# Side-chain changes in a nanobody designed against acyl carrier protein

A methionine on a helix of bacterial acyl carrier protein marks one end of a hydrophobic strip bordered by acidic side chains, and a designed nanobody (VHH) is modelled across this strip. All structures and changes in binding described here come from computation, not from experiment.

Target sequence: MAGDVRERVIKVVAETLNLEAGQIHDESKFVEDLGAESMQSVELIAAFEEEFDIEMDEEEALDVKTVGKAVDFIAAHLD

Starting nanobody: EVQLVESGGRLVRTGGSLRLSCAASGFTFSDYDIGWFRQAPGKEREVVAAIESILDETWHADFVKGRFTISRDNAKNTVYLQMNSLKPEDTAVYYCAAWKLDGKWVTRFYWGQGTQVTVSS

Backbone model:
């Protein structure tokens, strides 16, 4: 389950930001390191919420600005 | 709390027009960017159009440019999607969404419940 989450997160990020999976690491920041623009961050959050059937409040969204943090959050909230 | 309620989805013929509405409540409407997503059966949700909270600048996906127009009425706390020249591939559930940005990152995101649009041949 947790390993499956990481792979699915990386796939969503790669598809949304037009990156290769090898460019995406746990410490990568979506905006600063991976280059997400405003509409890409909207698409990314929407894709995470749809793919994993989750909802993030403002504190949670601010906390998940890196790939690893997003994986941890999603894994903690899956049924 | 924040609520987004879509309406206006129905069956229309290919080439027809339809206007969707999204009524918003529970937040300061002018503080949020608002947009439309759609999801066809067996497909992932995709963003269709968005309108910025402050300057009302609009964005439309390439697959709807020239056919769909997003607009907002701040007095009514409502966002519209005018859909023209409809095609069968536009058949989907259309979702209203609202979000805040801090710089380039989303800090709040809300979904509506969706409204069904069906375009017949």
């Amino acid at each position: 389950m947790a390993g499956d989450v990481r792979e699915r997160v990386i796939k969503v990020v790669a598809e949304t930001l037009n990156l290769e999976a090898g460019q995406i690491h746990d410490e990568s920041k979506f905006v600063e390191d991976l280059g997400a623009e405003s509409m890409q961050s909207v698409e990314l959050i929407a894709a995470f919420e749809e793919e994993f059937d989750i909802e993030m409040d403002e504190e949670e969204a601010l906390d998940v600005k890196t790939v690893g943090k997003a994986v941890d959050f999603i894994a903690a909230h899956l049924d | 709390e924040v609520q987004l309620v879509e309406s206006g989805g129905r069956l229309v013929r290919t080439g027809g027009s339809l206007r969707l509405s999204c009524a918003a409540s529970g937040f300061t409407f002018s503080d949020y960017d608002i947009g439309w997503f759609r999801q066809a059966p067996g497909k992932e949700r995709e963003v269709v159009a968005a309108i910025e909270s402050i300057l009302d600048e609009t964005w439309h996906a390439d697959f709807v440019k020239g056919r769909f127009t997003i607009s907002r009425d701040n007095a009514k706390n409502t966002v519209y999607l005018q859909m023209n020249s409809l095609k069968p591939e536009d058949t989907a559930v259309y979702y209203c969404a609202a979000w805040k940005l801090d710089g380039k990152w989303v800090t709040r995101f809300y979904w509506g419940q969706g409204t069904q649009v069906t375009v017949s041949s």

Numbering is sequential along each chain and follows no antibody scheme. Target residues are labelled as such, and all others belong to the nanobody.

The strip comprises target M39, V42, I45 and A46. A50 and W59 of CDR2 meet the methionine, while CDR3 and the framework cover the rest and reach the surrounding glutamates. Each variant is made from, and compared with, the best design so far, called the parent.

## 1. K104L

K104L, in CDR3, ranks far worse than the parent. The lysine lies against target V31, forms a salt bridge with target E37 and has a backbone hydrogen bond to target S41. The variant has no reliable pose, but leucine's inability to pair with glutamate is a plausible cause.

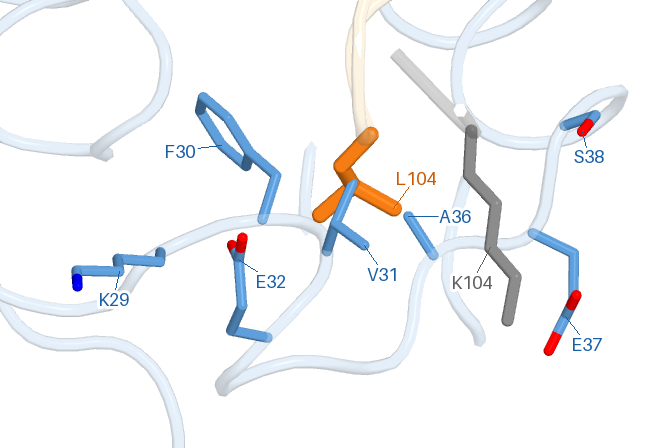
K104L laid onto the parent's pose near target V31, E37 and S38, with the old side chain gray, the new one orange and target residues blue. Each close-up shows one of several predicted models, with close polar atoms joined by dashes; the description keeps to bonds found in a majority of the models.

## 2. G103S, K104R and T107N

Together, the CDR3 changes G103S, K104R and T107N are predicted to weaken binding. In the parent, G103 grazes target S38 and T107 rests on target E58 and L62. Arginine preserves the charge at 104, yet the complex cannot be placed with confidence, and no single change can be blamed.

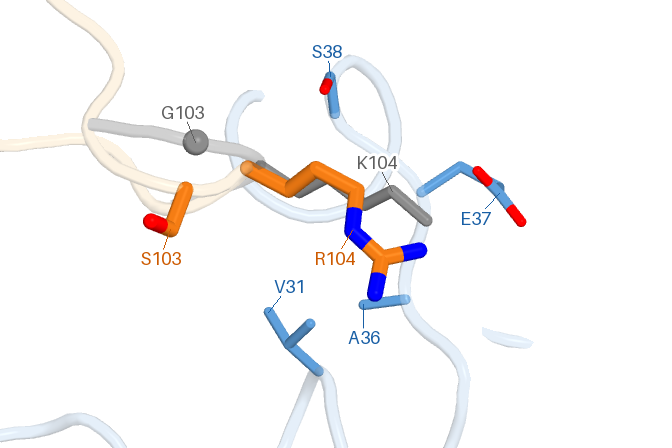
K104R and G103S beside target V31, A36, E37 and S38.

## 3. T107I

T107I scores about level with the parent and is not kept. Isoleucine retains contact with target E58 and L62 and adds target A61. Nearby, K100 gains a salt bridge to target E58, and R108 a hydrogen bond to the target M56 backbone. Why these additions bring no benefit is unclear.

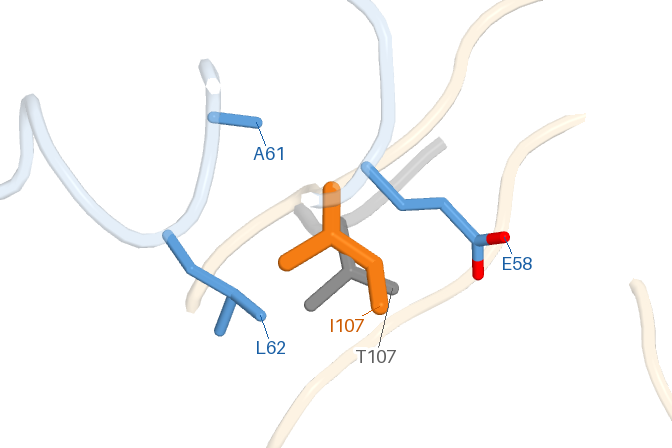
T107I with target E58, A61 and L62.

## 4. G103Y

G103Y leaves predicted affinity essentially unchanged, and the parent stays. Tyrosine reaches target V31, whereas glycine only brushes target S38. Framework R45 stops packing against target E50, which may offset the new contact.

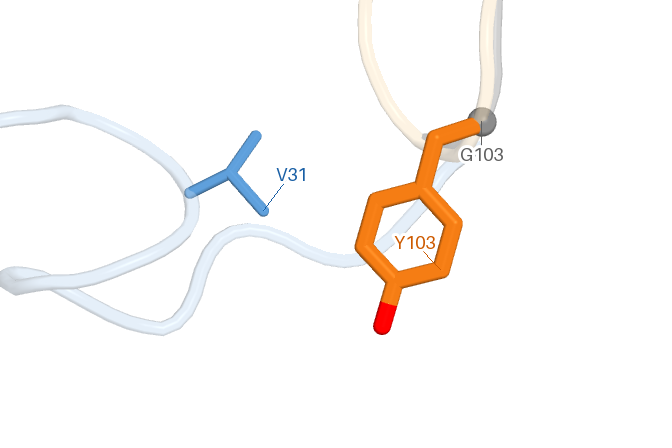
G103Y next to target V31.

## 5. L101F, D102F and F109M

Combining L101F, D102F and F109M in CDR3 is computed to be neutral, so none is retained. Replacing marginal contacts, F101 settles on target S38 and V42, and F102 on target L62. M109 covers target V42, I45 and A46 as phenylalanine does. Packing is lost between R45 and target E50 and between K104 and target E37, so gains and losses may cancel.

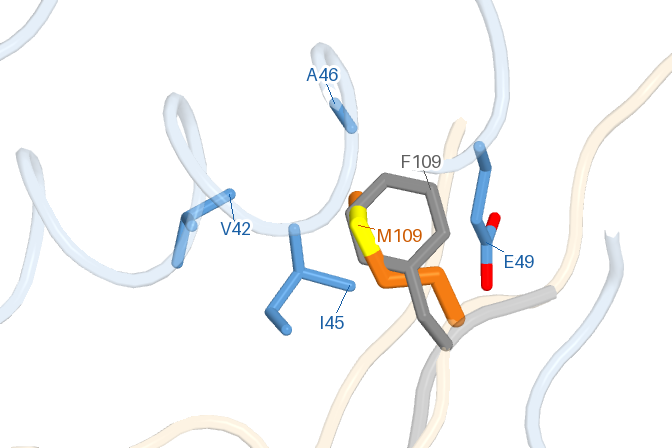
F109M with target V42, I45, A46 and E49.

## 6. V106G

Predicted affinity is much lower with V106G. This CDR3 valine sits on target S41, V42 and I45, in the middle of the strip. No dependable pose emerges, but glycine probably leaves that surface uncovered and loosens the loop.

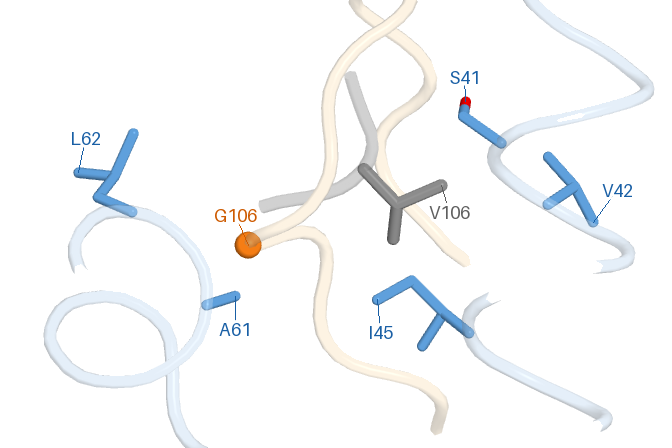
V106G laid onto the parent's pose near target S41, V42 and I45.

## 7. K104S

K104S scores far below the parent. Its pose is uncertain, but serine is short and uncharged, which suggests that polarity alone cannot replace the salt bridge to target E37.

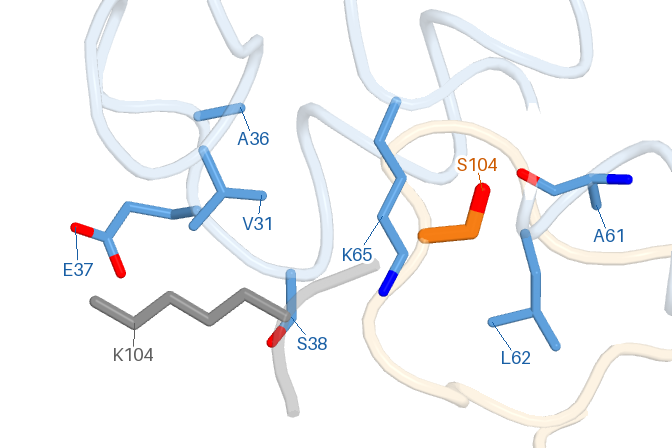
K104S laid onto the parent's pose near target V31, E37 and S38.

## 8. K104G

K104G is computed to be unfavorable. Glycine has no side chain to offer target V31 or E37, and the pose is again unresolved. The contacts do not explain why it costs less than leucine or serine.

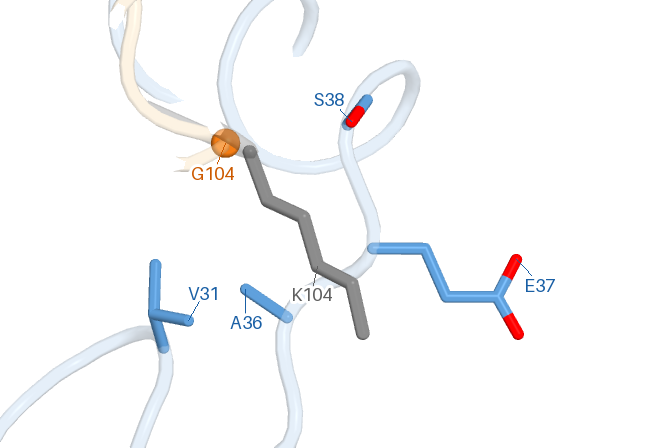
K104G beside target V31, A36, E37 and S38.

## 9. W105K

The CDR3 change W105K ranks worse than the parent. Tryptophan nestles among target F30, V31, S41, L44, I45 and K65 and hydrogen-bonds to the target A61 backbone. The variant cannot be reliably positioned; a slender, charged lysine presumably fills this largely nonpolar site poorly.

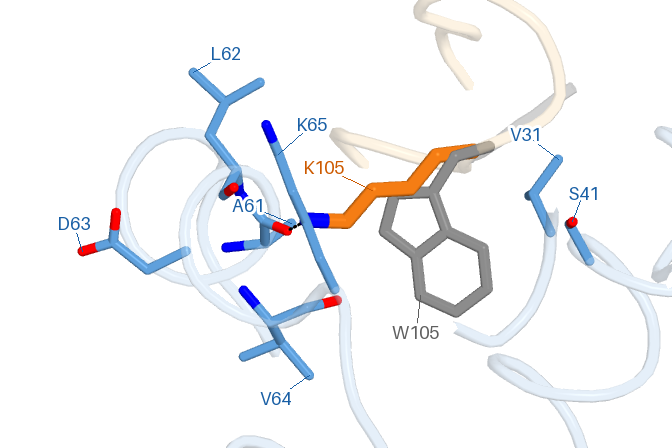
W105K with target V31, S41, A61 and K65.

## 10. D31S

D31S, in CDR1, makes no appreciable difference to predicted binding and is not adopted. Neither residue touches the target consistently. Framework E44 is no longer close to the like-charged target E51, with no evident benefit.

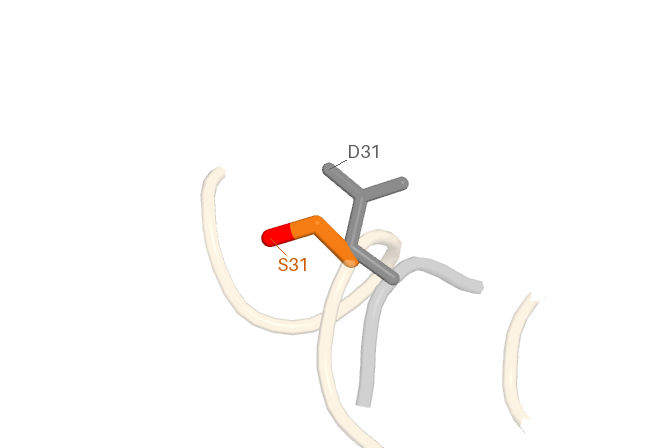
D31S, with no target residue near enough to draw.

## 11. L101F

On its own, L101F is predicted to strengthen binding, and the variant becomes the parent. Leucine only skims the target, whereas the larger ring packs against target V31 and S38. The pose shifts: D33 gains a hydrogen bond to target S38, V47 gains a backbone hydrogen bond to target E43, and F37 moves from target A46 to target E43. R45 and K104 lose packing on target E50 and V31, respectively. The benefit may come from the ring, the repositioning or both.

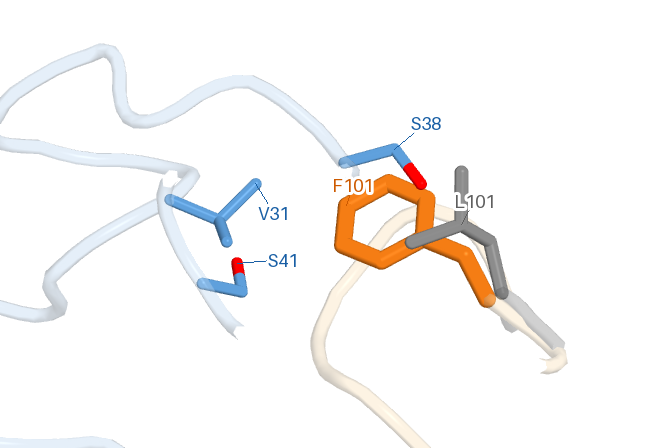
L101F near target V31, S38 and S41, with the old binder laid onto the new pose.

## 12. T107R

T107R scores below the new parent. Threonine now only grazes target L62, while arginine lies against target E58 and L62 without forming a salt bridge. W105 and F109 gain packing, but F37 and V47 lose contacts with target E43, and W99 with target S38. These losses may outweigh the gains.

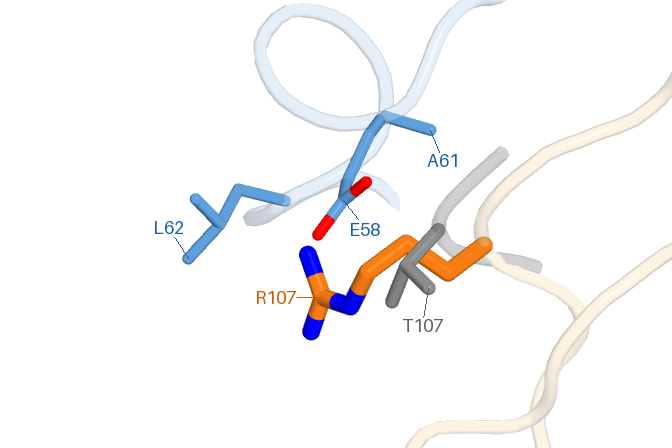
T107R near target E58, A61 and L62, with the old binder laid onto the new pose.

## 13. A50K, W105F and V106I

The combination of A50K, W105F and V106I is computed to be strongly unfavorable. No trustworthy pose results, and any of the changes could contribute. Lysine brings bulk and charge to where A50 meets target M39, phenylalanine lacks the ring NH that can bond to the target A61 backbone, and isoleucine may crowd target S41.

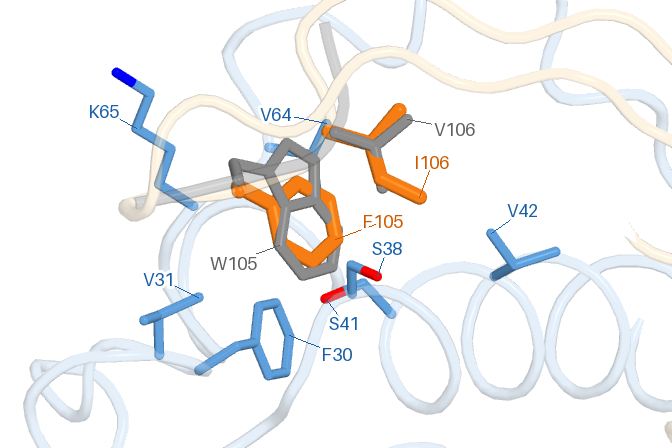
W105F and V106I with target F30, V31, S41, V42 and K65.

## 14. D102E, T107R and R108G

With D102E, T107R and R108G, predicted affinity is lower. The longer E102 reaches target L62 and forms a salt bridge with target K65, R107 rests on target E58 and L62, and G108 makes only glancing contact. The pose shifts, breaking the hydrogen bond from D33 to target S38. Removing an arginine near an acidic surface may hurt, but T107R is already unfavorable alone.

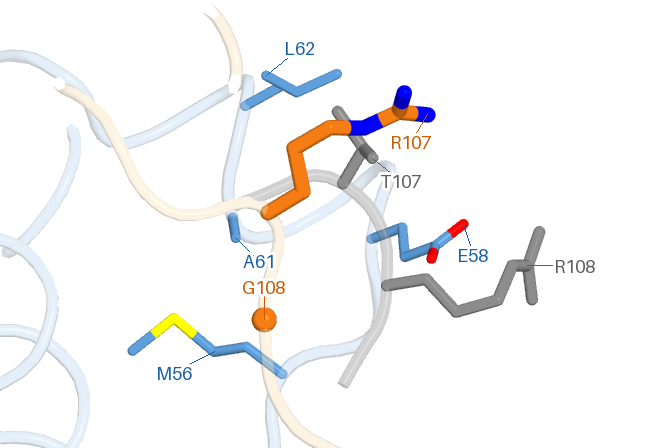
T107R and R108G near target M56, E58, A61 and L62, with the old binder laid onto the new pose.

## 15. V106P, T107R and F109I

The variant carrying V106P, T107R and F109I ranks better and becomes the parent. P106 spans target S41, V42 and I45, where valine held only the serine. I109 covers target V42, I45 and A46, whereas phenylalanine lay on target I45, E58 and A61. R107 now forms a salt bridge with target E58.

As the pose shifts, F37 returns to target A46 and F101 reaches target V42, while V47 leaves target M39. Since T107R alone is unfavorable, its neighbors may help by shaping the loop so that arginine can pair, although their separate contributions are unknown.

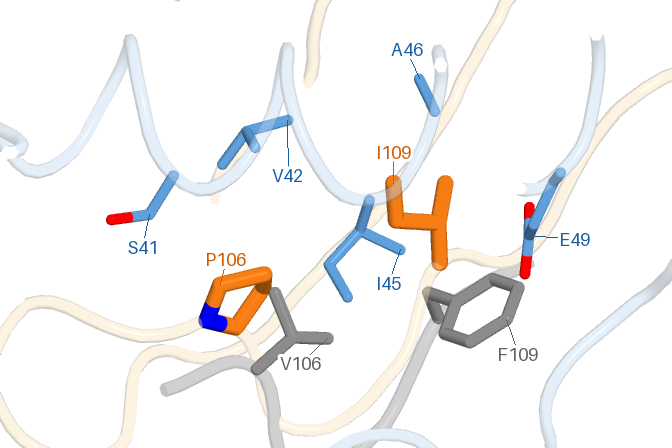
F109I and V106P near target S41, V42, I45 and A46, with the old binder laid onto the new pose.

## 16. I34M

I34M, in CDR1, scores above the parent and is carried forward. Neither side chain steadily contacts the target, so the interface does not explain the gain. An effect on the nanobody's internal packing is possible.

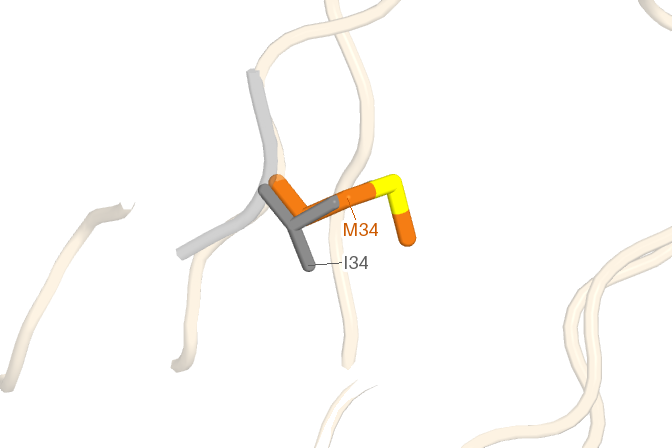
I34M, with no target residue close enough to show.

## 17. R107K

R107K is predicted to weaken binding greatly. Lysine still touches target E58 but loses both the salt bridge and the packing on target L62. Charge alone appears insufficient, and arginine's reach and flat guanidinium group probably matter in this pose.

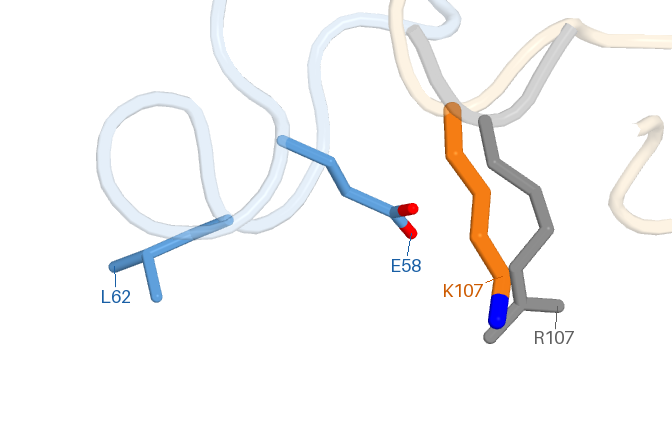
R107K with target E58 and L62.

## The final design

The best design is variant 16, which carries I34M, L101F, V106P, T107R and F109I. It ranks far better than the starting nanobody, and its interface is predicted with confidence.

Final nanobody: EVQLVESGGRLVRTGGSLRLSCAASGFTFSDYDMGWFRQAPGKEREVVAAIESILDETWHADFVKGRFTISRDNAKNTVYLQMNSLKPEDTAVYYCAAWKFDGKWPRRIYWGQGTQVTVSS

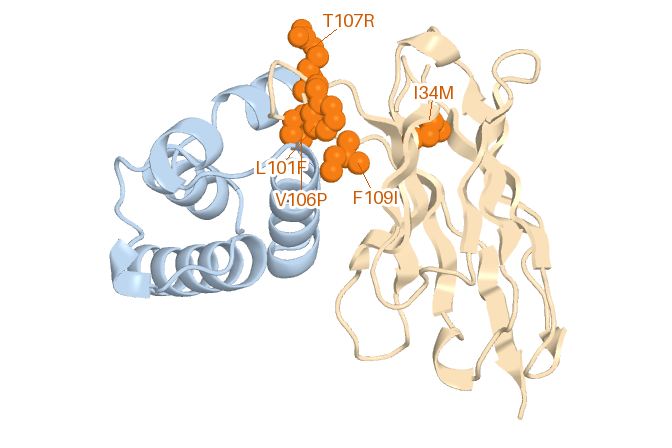
The final complex, with the target pale blue, the binder pale orange and side chains that differ from the start as orange spheres.

## What the target wants from a binder

The predictions favor nonpolar cover along the strip: A50, W59 and W99 on target M39, an aromatic F101 on target S38 and V42, and compact P106 and I109 across target V42 and I45. Beside the strip, W105 combines broad packing with a hydrogen bond to the target A61 backbone. Away from the interface, methionine is preferred to isoleucine at 34.

At the acidic rim, they favor precisely placed positive charges: lysine at 104 for target E37 and arginine at 107 for target E58, the latter favorable only alongside P106 and I109. They disfavor uncharged residues at 104, lysine at 105 or 107, and glycine at 106. Extra peripheral packing, as with Y103 or I107, brings no predicted gain by itself.